Swaps in a nanobody against a UspA domain-containing protein

The target is a UspA domain-containing protein from Actinomycetes.

Target sequence: MIVVGVDGSNHSKEALRWAVAQAKAIGGRVHAVMSWDWNTNPFAVGPTSQEDLVGVEEAARLKLADTVAEAVGTSPGVPVFRRVEKGAPAKVLVEASREAELTVVGTRGYGGFRGALLGSVSQQVVQYARSTVVVVRDENED

Starting nanobody, numbered sequentially along the chain: DVQLQESGGGLVQAGGSLRLSCAASGSTSSIYVMGWWRQAPGKEREFVARINRYGRTYLADSVKGRFTISIDSAENTLALQMNRLKPEDTAVYYCFAADLGFYWGQGTQVTVSS

Every structure and every effect on binding described here is computed, not measured.

Mutant 1. The L100V mutant is predicted to engage the target about as strongly as the template, which is the starting nanobody. Leu100, in CDR3, rests against target Met34, Ala60 and Lys63 and forms a backbone hydrogen bond with target Asp37. The shorter valine keeps that bond and the contacts with Met34 and Ala60, trading Lys63 for target Trp36. Binder Asp99 also loses its salt bridge to Lys63. Either hydrophobic side chain appears to suit the spot, and the template stays.

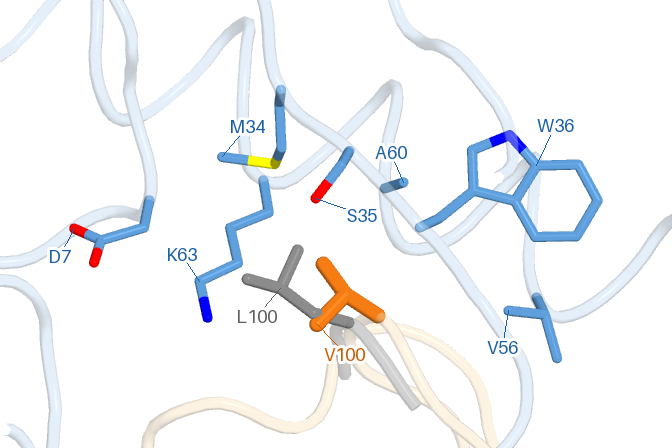
L100V near target Met34, Trp36, Ala60 and Lys63, with the old side chain gray, the new one orange and target residues blue. These views use one predicted model apiece and draw its polar contacts as dashes; the discussion ignores those that don't recur across predictions.

Mutant 2. The Y54R/Y58K/G101S change seems to hurt predicted binding badly. In the template, CDR2 Tyr54 lies against target Leu62 and hydrogen-bonds to target Asp66, binder Tyr58 only grazes target Glu58, and CDR3 Gly101 pairs its backbone with that of target Asp37. The mutant has no reliable placement on the target. Serine might disturb a backbone shape that glycine allows, but the swaps cannot be separated here.

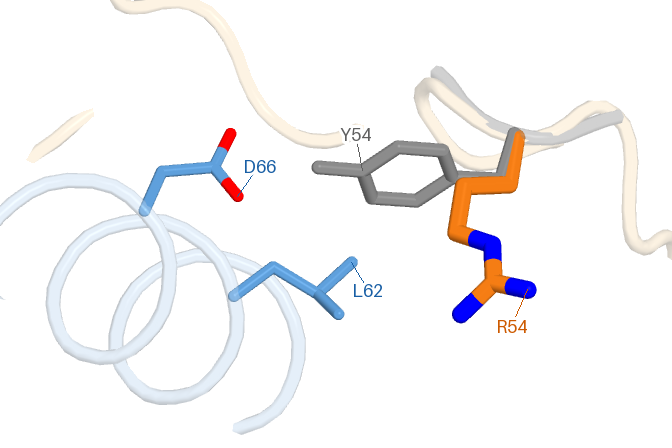
Y54R beside target Leu62 and Asp66, with the mutant superimposed on the template's pose.

Mutant 3. The R50N/A98V/D99Q mutant is modelled as binding far less tightly than the template. Arg50, in CDR2, forms salt bridges with target Glu51 and Glu58. In CDR3, Ala98 sits against target Val56 and Asp99 pairs with target Lys63. The swaps remove both charges and add bulk at 98, any of which could matter, and no dependable complex emerges.

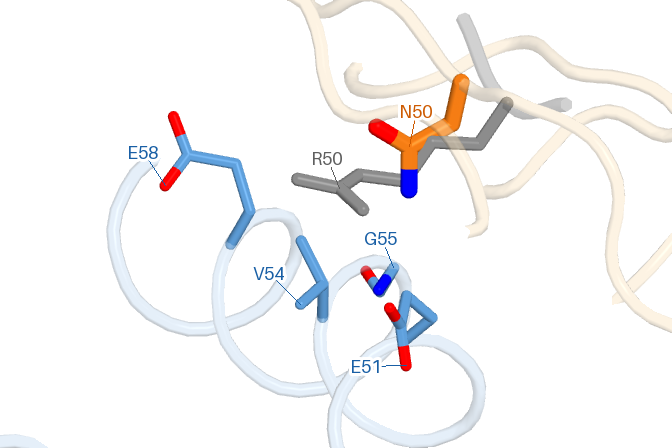
R50N with target Glu51, Val54, Gly55 and Glu58.

Mutant 4. The predicted outcome of V33Y is a loss of engagement. Val33, in CDR1, fits against Glu58 and Ala59 on the target's helix. With tyrosine the nanobody docks differently: the ring meets target Trp38 and hydrogen-bonds to target Asn41 and the backbone of Phe43 and Ala44, all in a loop. The ring is probably too large for valine's place against the helix, and the mutant is dropped.

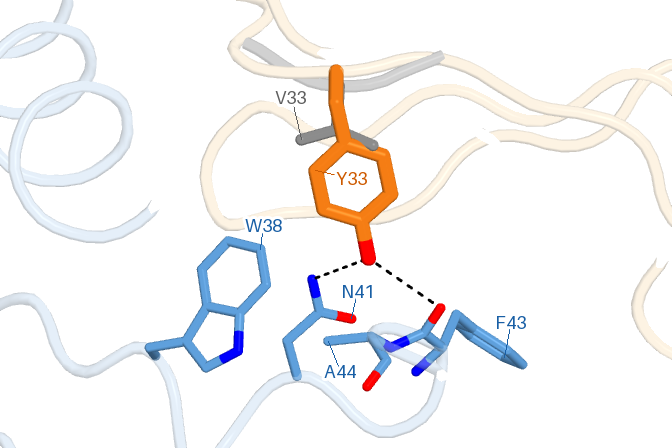
V33Y near target Trp38, Asn41, Phe43 and Ala44, with the template superimposed on the mutant's pose.

Mutant 5. Y32E gives a binder that is expected to be far looser than the template. Tyr32, in CDR1, spreads over target Ala59, Leu62, Lys63 and Asp66 and hydrogen-bonds to Asp66. With glutamate, no convincing pose is found. The likely costs are the loss of a broad aromatic face and the arrival of a negative charge beside Asp66.

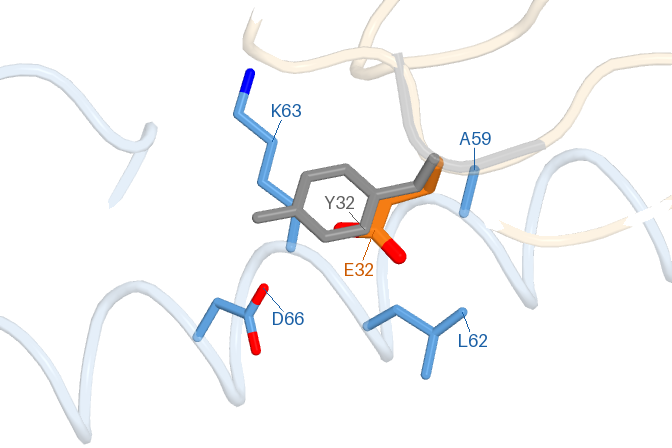
Y32E beside target Ala59, Leu62, Lys63 and Asp66, with the mutant superimposed on the template's pose.

Mutant 6. The V33H/Y54M/F102N mutant is predicted to engage the target far less strongly than the template. Histidine puts a polar ring where Val33 meets the target helix, and methionine cannot supply Tyr54's hydrogen bond to target Asp66. Asparagine replaces CDR3 Phe102, which only brushes target Trp38 and Asn39. The complex is too uncertain to show new contacts or to single out a swap.

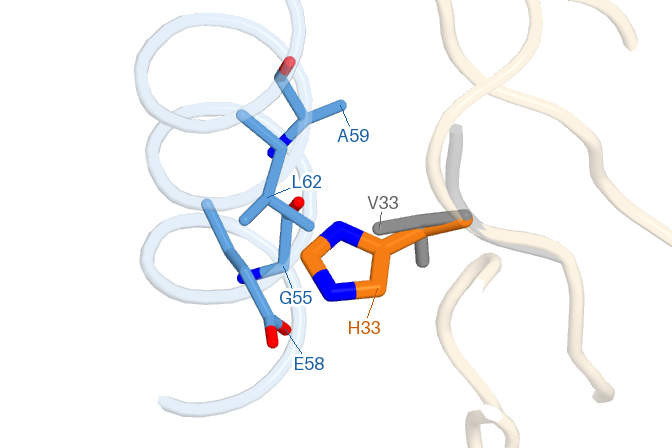
V33H beside target Gly55, Glu58, Ala59 and Leu62, with the mutant superimposed on the template's pose.

Mutant 7. The R50S change seems to do great harm to predicted binding. Serine is short and neutral, so it cannot replace the arginine's salt bridges to target Glu51 and Glu58, and the nanobody finds no well-defined pose. This lone swap shows that position 50 matters, probably because this acidic face of the helix needs a long, positive partner.

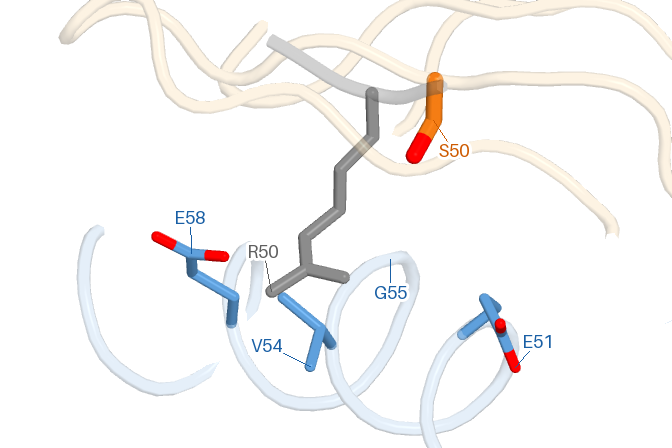
R50S with target Glu51, Val54, Gly55 and Glu58.

Mutant 8. The modelled complex with V33I/Y54R/F102P is less tight than the template's. The nanobody shifts to another pose. Ile33 leaves target Glu58 and Ala59 and just skims target Trp38, Asn41 and Phe43. Arg54 lies against target Glu51 instead of Leu62 and Asp66, and Pro102 meets Phe43. As in mutant 4, a larger residue at 33 accompanies a changed pose, though the other swaps may contribute.

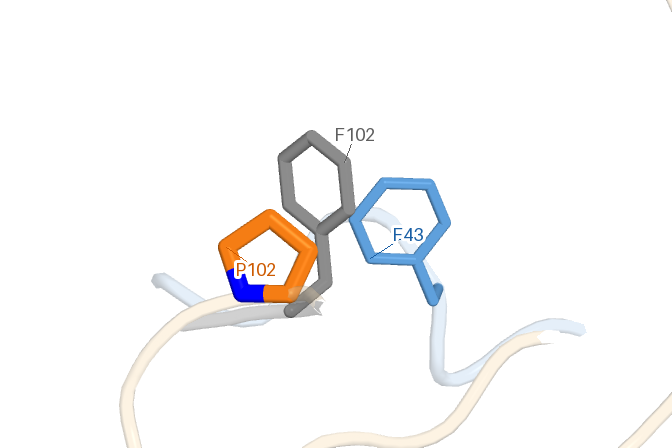
F102P beside target Phe43, with the template superimposed on the mutant's pose.

Mutant 9. The computed outcome of Y32N/R50G/D99N is a large loss of engagement. The swaps take away Tyr32's ring from the target helix, Arg50's charge from target Glu51 and Glu58, and Asp99's charge from target Lys63. No trustworthy pose remains. Positions 32 and 50 have each proved sensitive alone, so this says little about 99.

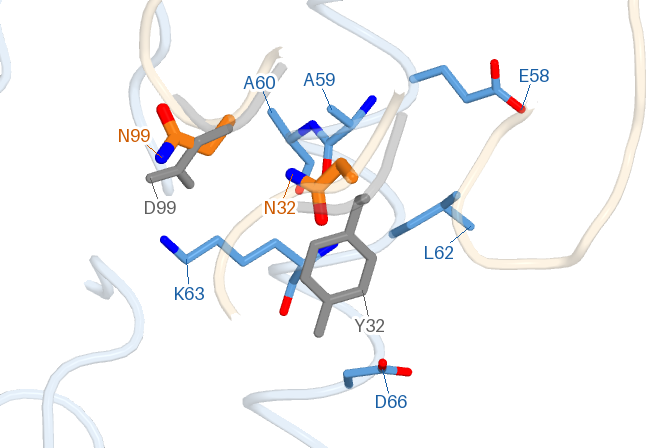
Y32N and D99N near target Ala59, Leu62, Lys63 and Asp66, with the mutant superimposed on the template's pose.

Mutant 10. Y54R yields a binder predicted to be about as tight as the template. Arginine keeps the tyrosine's contact with target Leu62 and turns the hydrogen bond to target Asp66 into a salt bridge, while binder Asp99 loses its bridge to target Lys63. A hydrocarbon stem with a donor at its tip seems able to do the tyrosine's job, so Y54R alone does not account for mutants 2 and 8. The template keeps Tyr54.

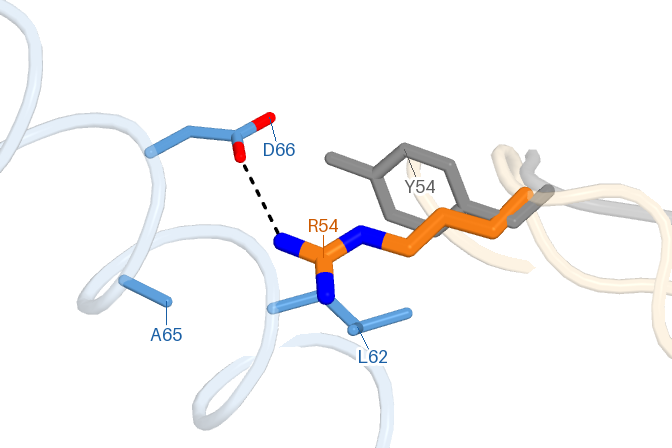
Y54R with target Leu62, Ala65 and Asp66.

Mutant 11. The Y32M mutant is expected to engage the target far less strongly than the template. Methionine is hydrophobic, but it has neither the flat ring that covers target Ala59, Leu62 and Lys63 nor the hydroxyl that reaches target Asp66. It gives no reliable pose. Since this swap adds no charge, repulsion is unlikely to be the whole story at position 32.

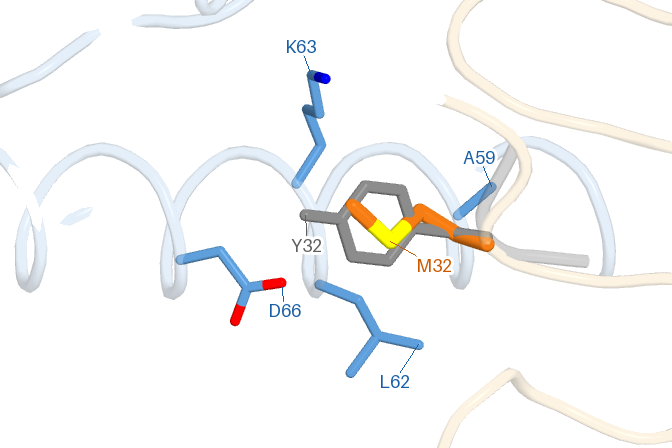
Y32M with target Ala59, Leu62, Lys63 and Asp66.

Mutant 12. The Y54F change seems to hurt predicted binding. Phenylalanine still lies against target Leu62, but without the hydroxyl the hydrogen bond to target Asp66 is gone. A new bond from the backbone of binder Phe102 to target Thr40 does not make up for it. Taken with mutant 10, this suggests that position 54 needs a donor for Asp66.

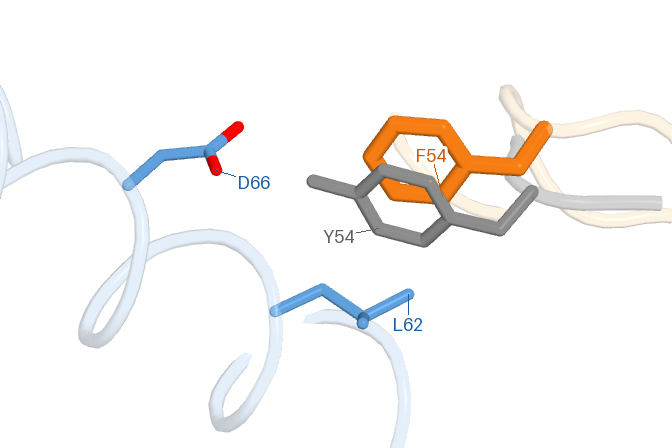
Y54F with target Leu62 and Asp66.

Mutant 13. The F102I mutant is modelled as binding more tightly than the template. Where phenylalanine made only glancing contact with target Trp38 and Asn39, isoleucine settles against target Val56 and its backbone hydrogen-bonds to target Thr40. Binder Leu100 also gains contact with target Trp36. A smaller aliphatic side chain may let CDR3 seat better between the target's loop and helix. F102I is carried forward as the new template.

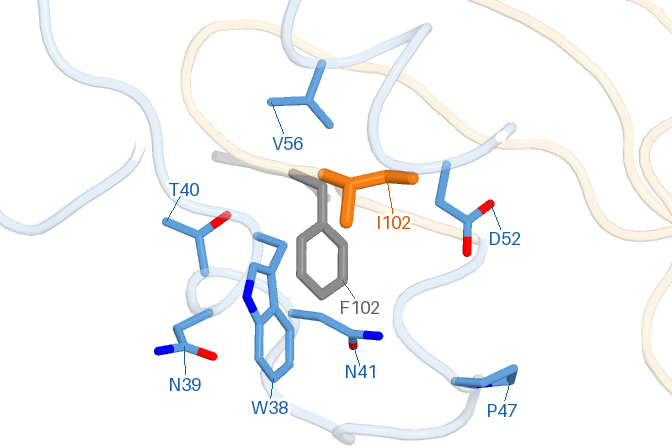
F102I with target Trp38, Asn39, Thr40 and Val56.

Mutant 14. The predicted outcome of Y58K/L100V/I102A is a large improvement in engagement. Binder Tyr58 had no lasting contact, and Lys58 only grazes target Glu51. Val100 gives up target Lys63 but keeps Met34, Trp36, Ala60 and the backbone bond to Asp37. Ala102 leaves target Val56 and Thr40 to rest on Trp38, with a backbone hydrogen bond to Asn39. The framework also gains a hold on the target's loop: binder Gln39 and Tyr94 hydrogen-bond to the backbone of target Val45 and Phe43, respectively, and binder Arg45 meets target Ala44. A slimmer CDR3 may let the loop approach, but no single swap can take the credit, and L100V alone made little difference earlier. All three enter the template.

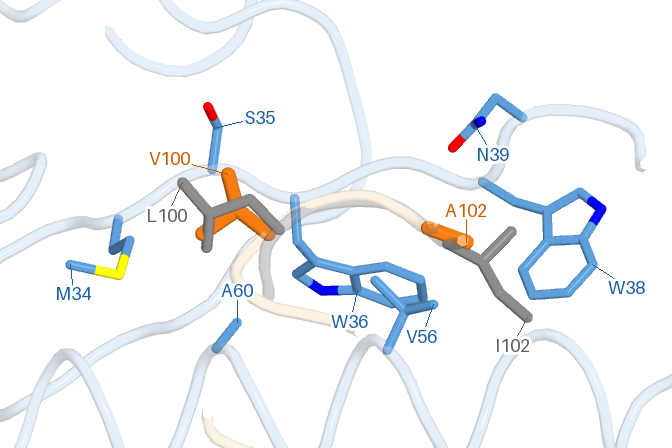
L100V and I102A with target Met34, Trp36, Trp38, Asn39 and Ala60.

Mutant 15. Y32M/Y54S/G101R makes a binder that is computed to be far looser than the template. Met32 still covers target Ala59, Leu62 and Lys63, but it and Ser54 both lose hold of target Asp66, and Ser54 keeps no stable contact at all. Arg101, like the template's glycine, only skims the area around target Asp37, Asn39 and Val56. Binder Trp37, Arg50 and Arg53 pick up contacts on the helix, while binder Gln39 and Arg45 lose their grip on target Ala44, Val45 and Pro47. The losses at Asp66 and the loop plausibly outweigh the gains.

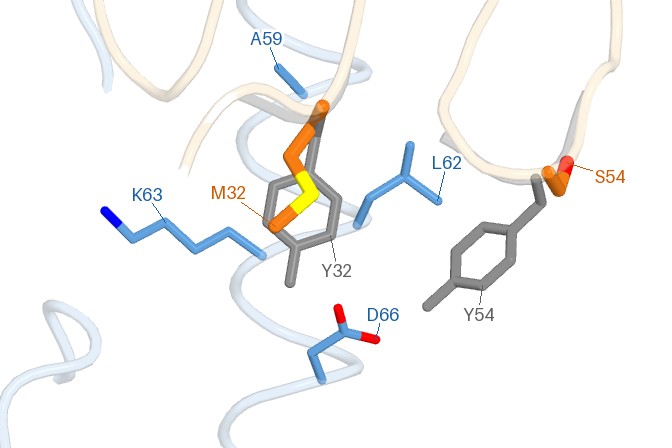
Y32M and Y54S with target Ala59, Leu62, Lys63 and Asp66.

Mutant 16. The D99L mutant is predicted to engage the target far less strongly than the template. Asp99 now makes a backbone hydrogen bond with target Ala60, and with leucine no credible pose is found. Leucine could in principle make the same bond, so the contacts do not explain the result. Aspartate may help shape CDR3 or complement the nearby target Lys63.

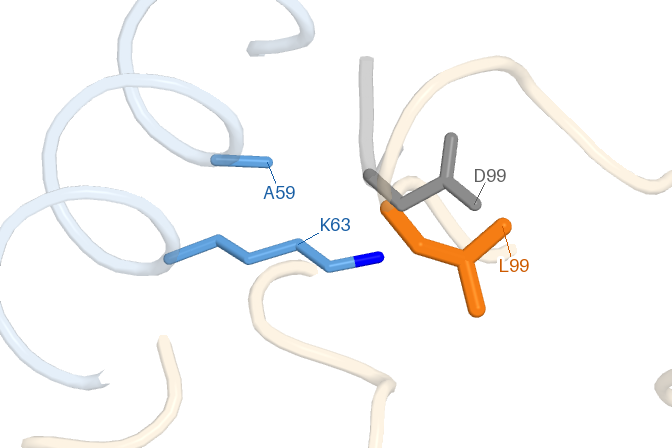
D99L with target Ala59 and Lys63.

Mutant 17. The Y54L/D99G/A102I change seems to weaken predicted binding severely. Leucine at 54 has no donor for target Asp66, and glycine at 99 may loosen the backbone that bonds to target Ala60. Isoleucine restores bulk where Ala102 sits against target Trp38. The mutant cannot be placed with confidence, and the share of each swap is unknown.

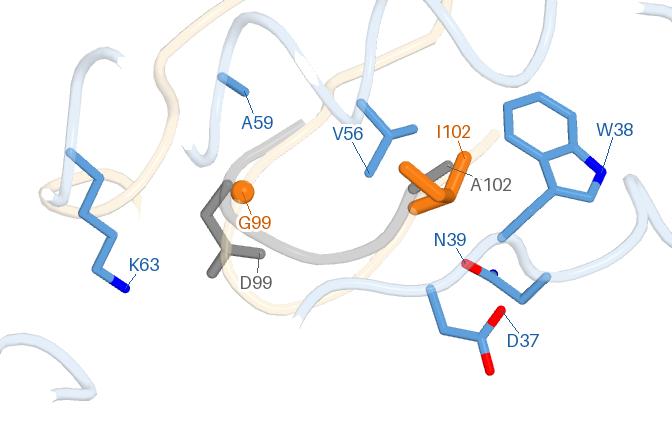
A102I and D99G near target Trp38, Asn39, Val56 and Lys63, with the mutant superimposed on the template's pose.

Mutant 18. The modelled complex with Y32E is far less tight than the template's. Tyr32 still covers target Ala59, Leu62 and Lys63 and hydrogen-bonds to Asp66, and glutamate again leaves no dependable pose. The added contacts with the target's loop apparently cannot offset the loss of this tyrosine.

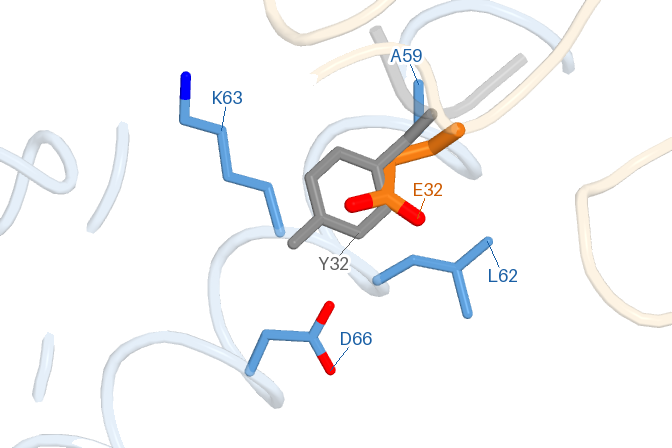
Y32E with target Ala59, Leu62, Lys63 and Asp66.

The best design is mutant 14, which differs from the start by Y58K/L100V/F102A. Its interface is modelled with confidence, and it is predicted to bind far better than the starting nanobody.

Final sequence: DVQLQESGGGLVQAGGSLRLSCAASGSTSSIYVMGWWRQAPGKEREFVARINRYGRTKLADSVKGRFTISIDSAENTLALQMNRLKPEDTAVYYCFAADVGAYWGQGTQVTVSS

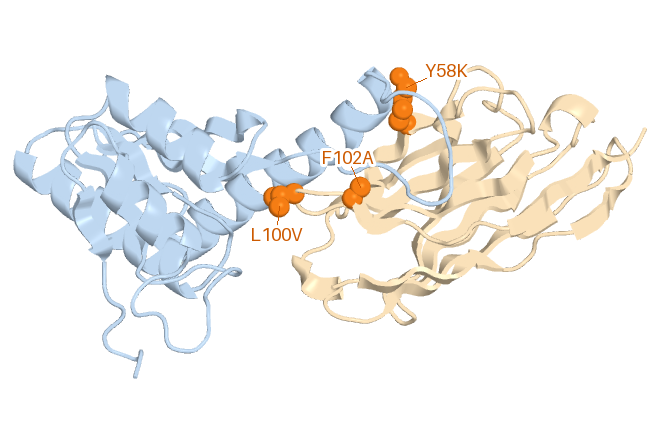
The whole final complex, with the target pale blue, the binder pale orange and the side chains changed by Y58K/L100V/F102A as orange spheres.

Along the target's helix, the predictions favor tyrosine at binder position 32, covering Ala59 to Lys63 and bonding to Asp66, and arginine at 50 to meet Glu51 and Glu58. Binder position 54 does best with a side chain that both lies on target Leu62 and donates to Asp66, such as tyrosine or arginine. Position 33 is best left as a compact valine.

In CDR3, they favor aspartate at 99, valine or leucine at 100 against target Met34, Trp36 and Ala60, and an aliphatic residue smaller than phenylalanine at 102. Alanine at 102, together with Val100 and Lys58, gives the best predicted result, in which framework Gln39, Arg45, Tyr94, Trp104 and Gln106 hold the target's loop from Trp38 to Pro47.

The predictions argue against glutamate or methionine at 32, a large ring at 33, removing the charge at 50, removing the donor at 54, and leucine at 99. Gly101 is safest kept, although it is only ever changed alongside other residues.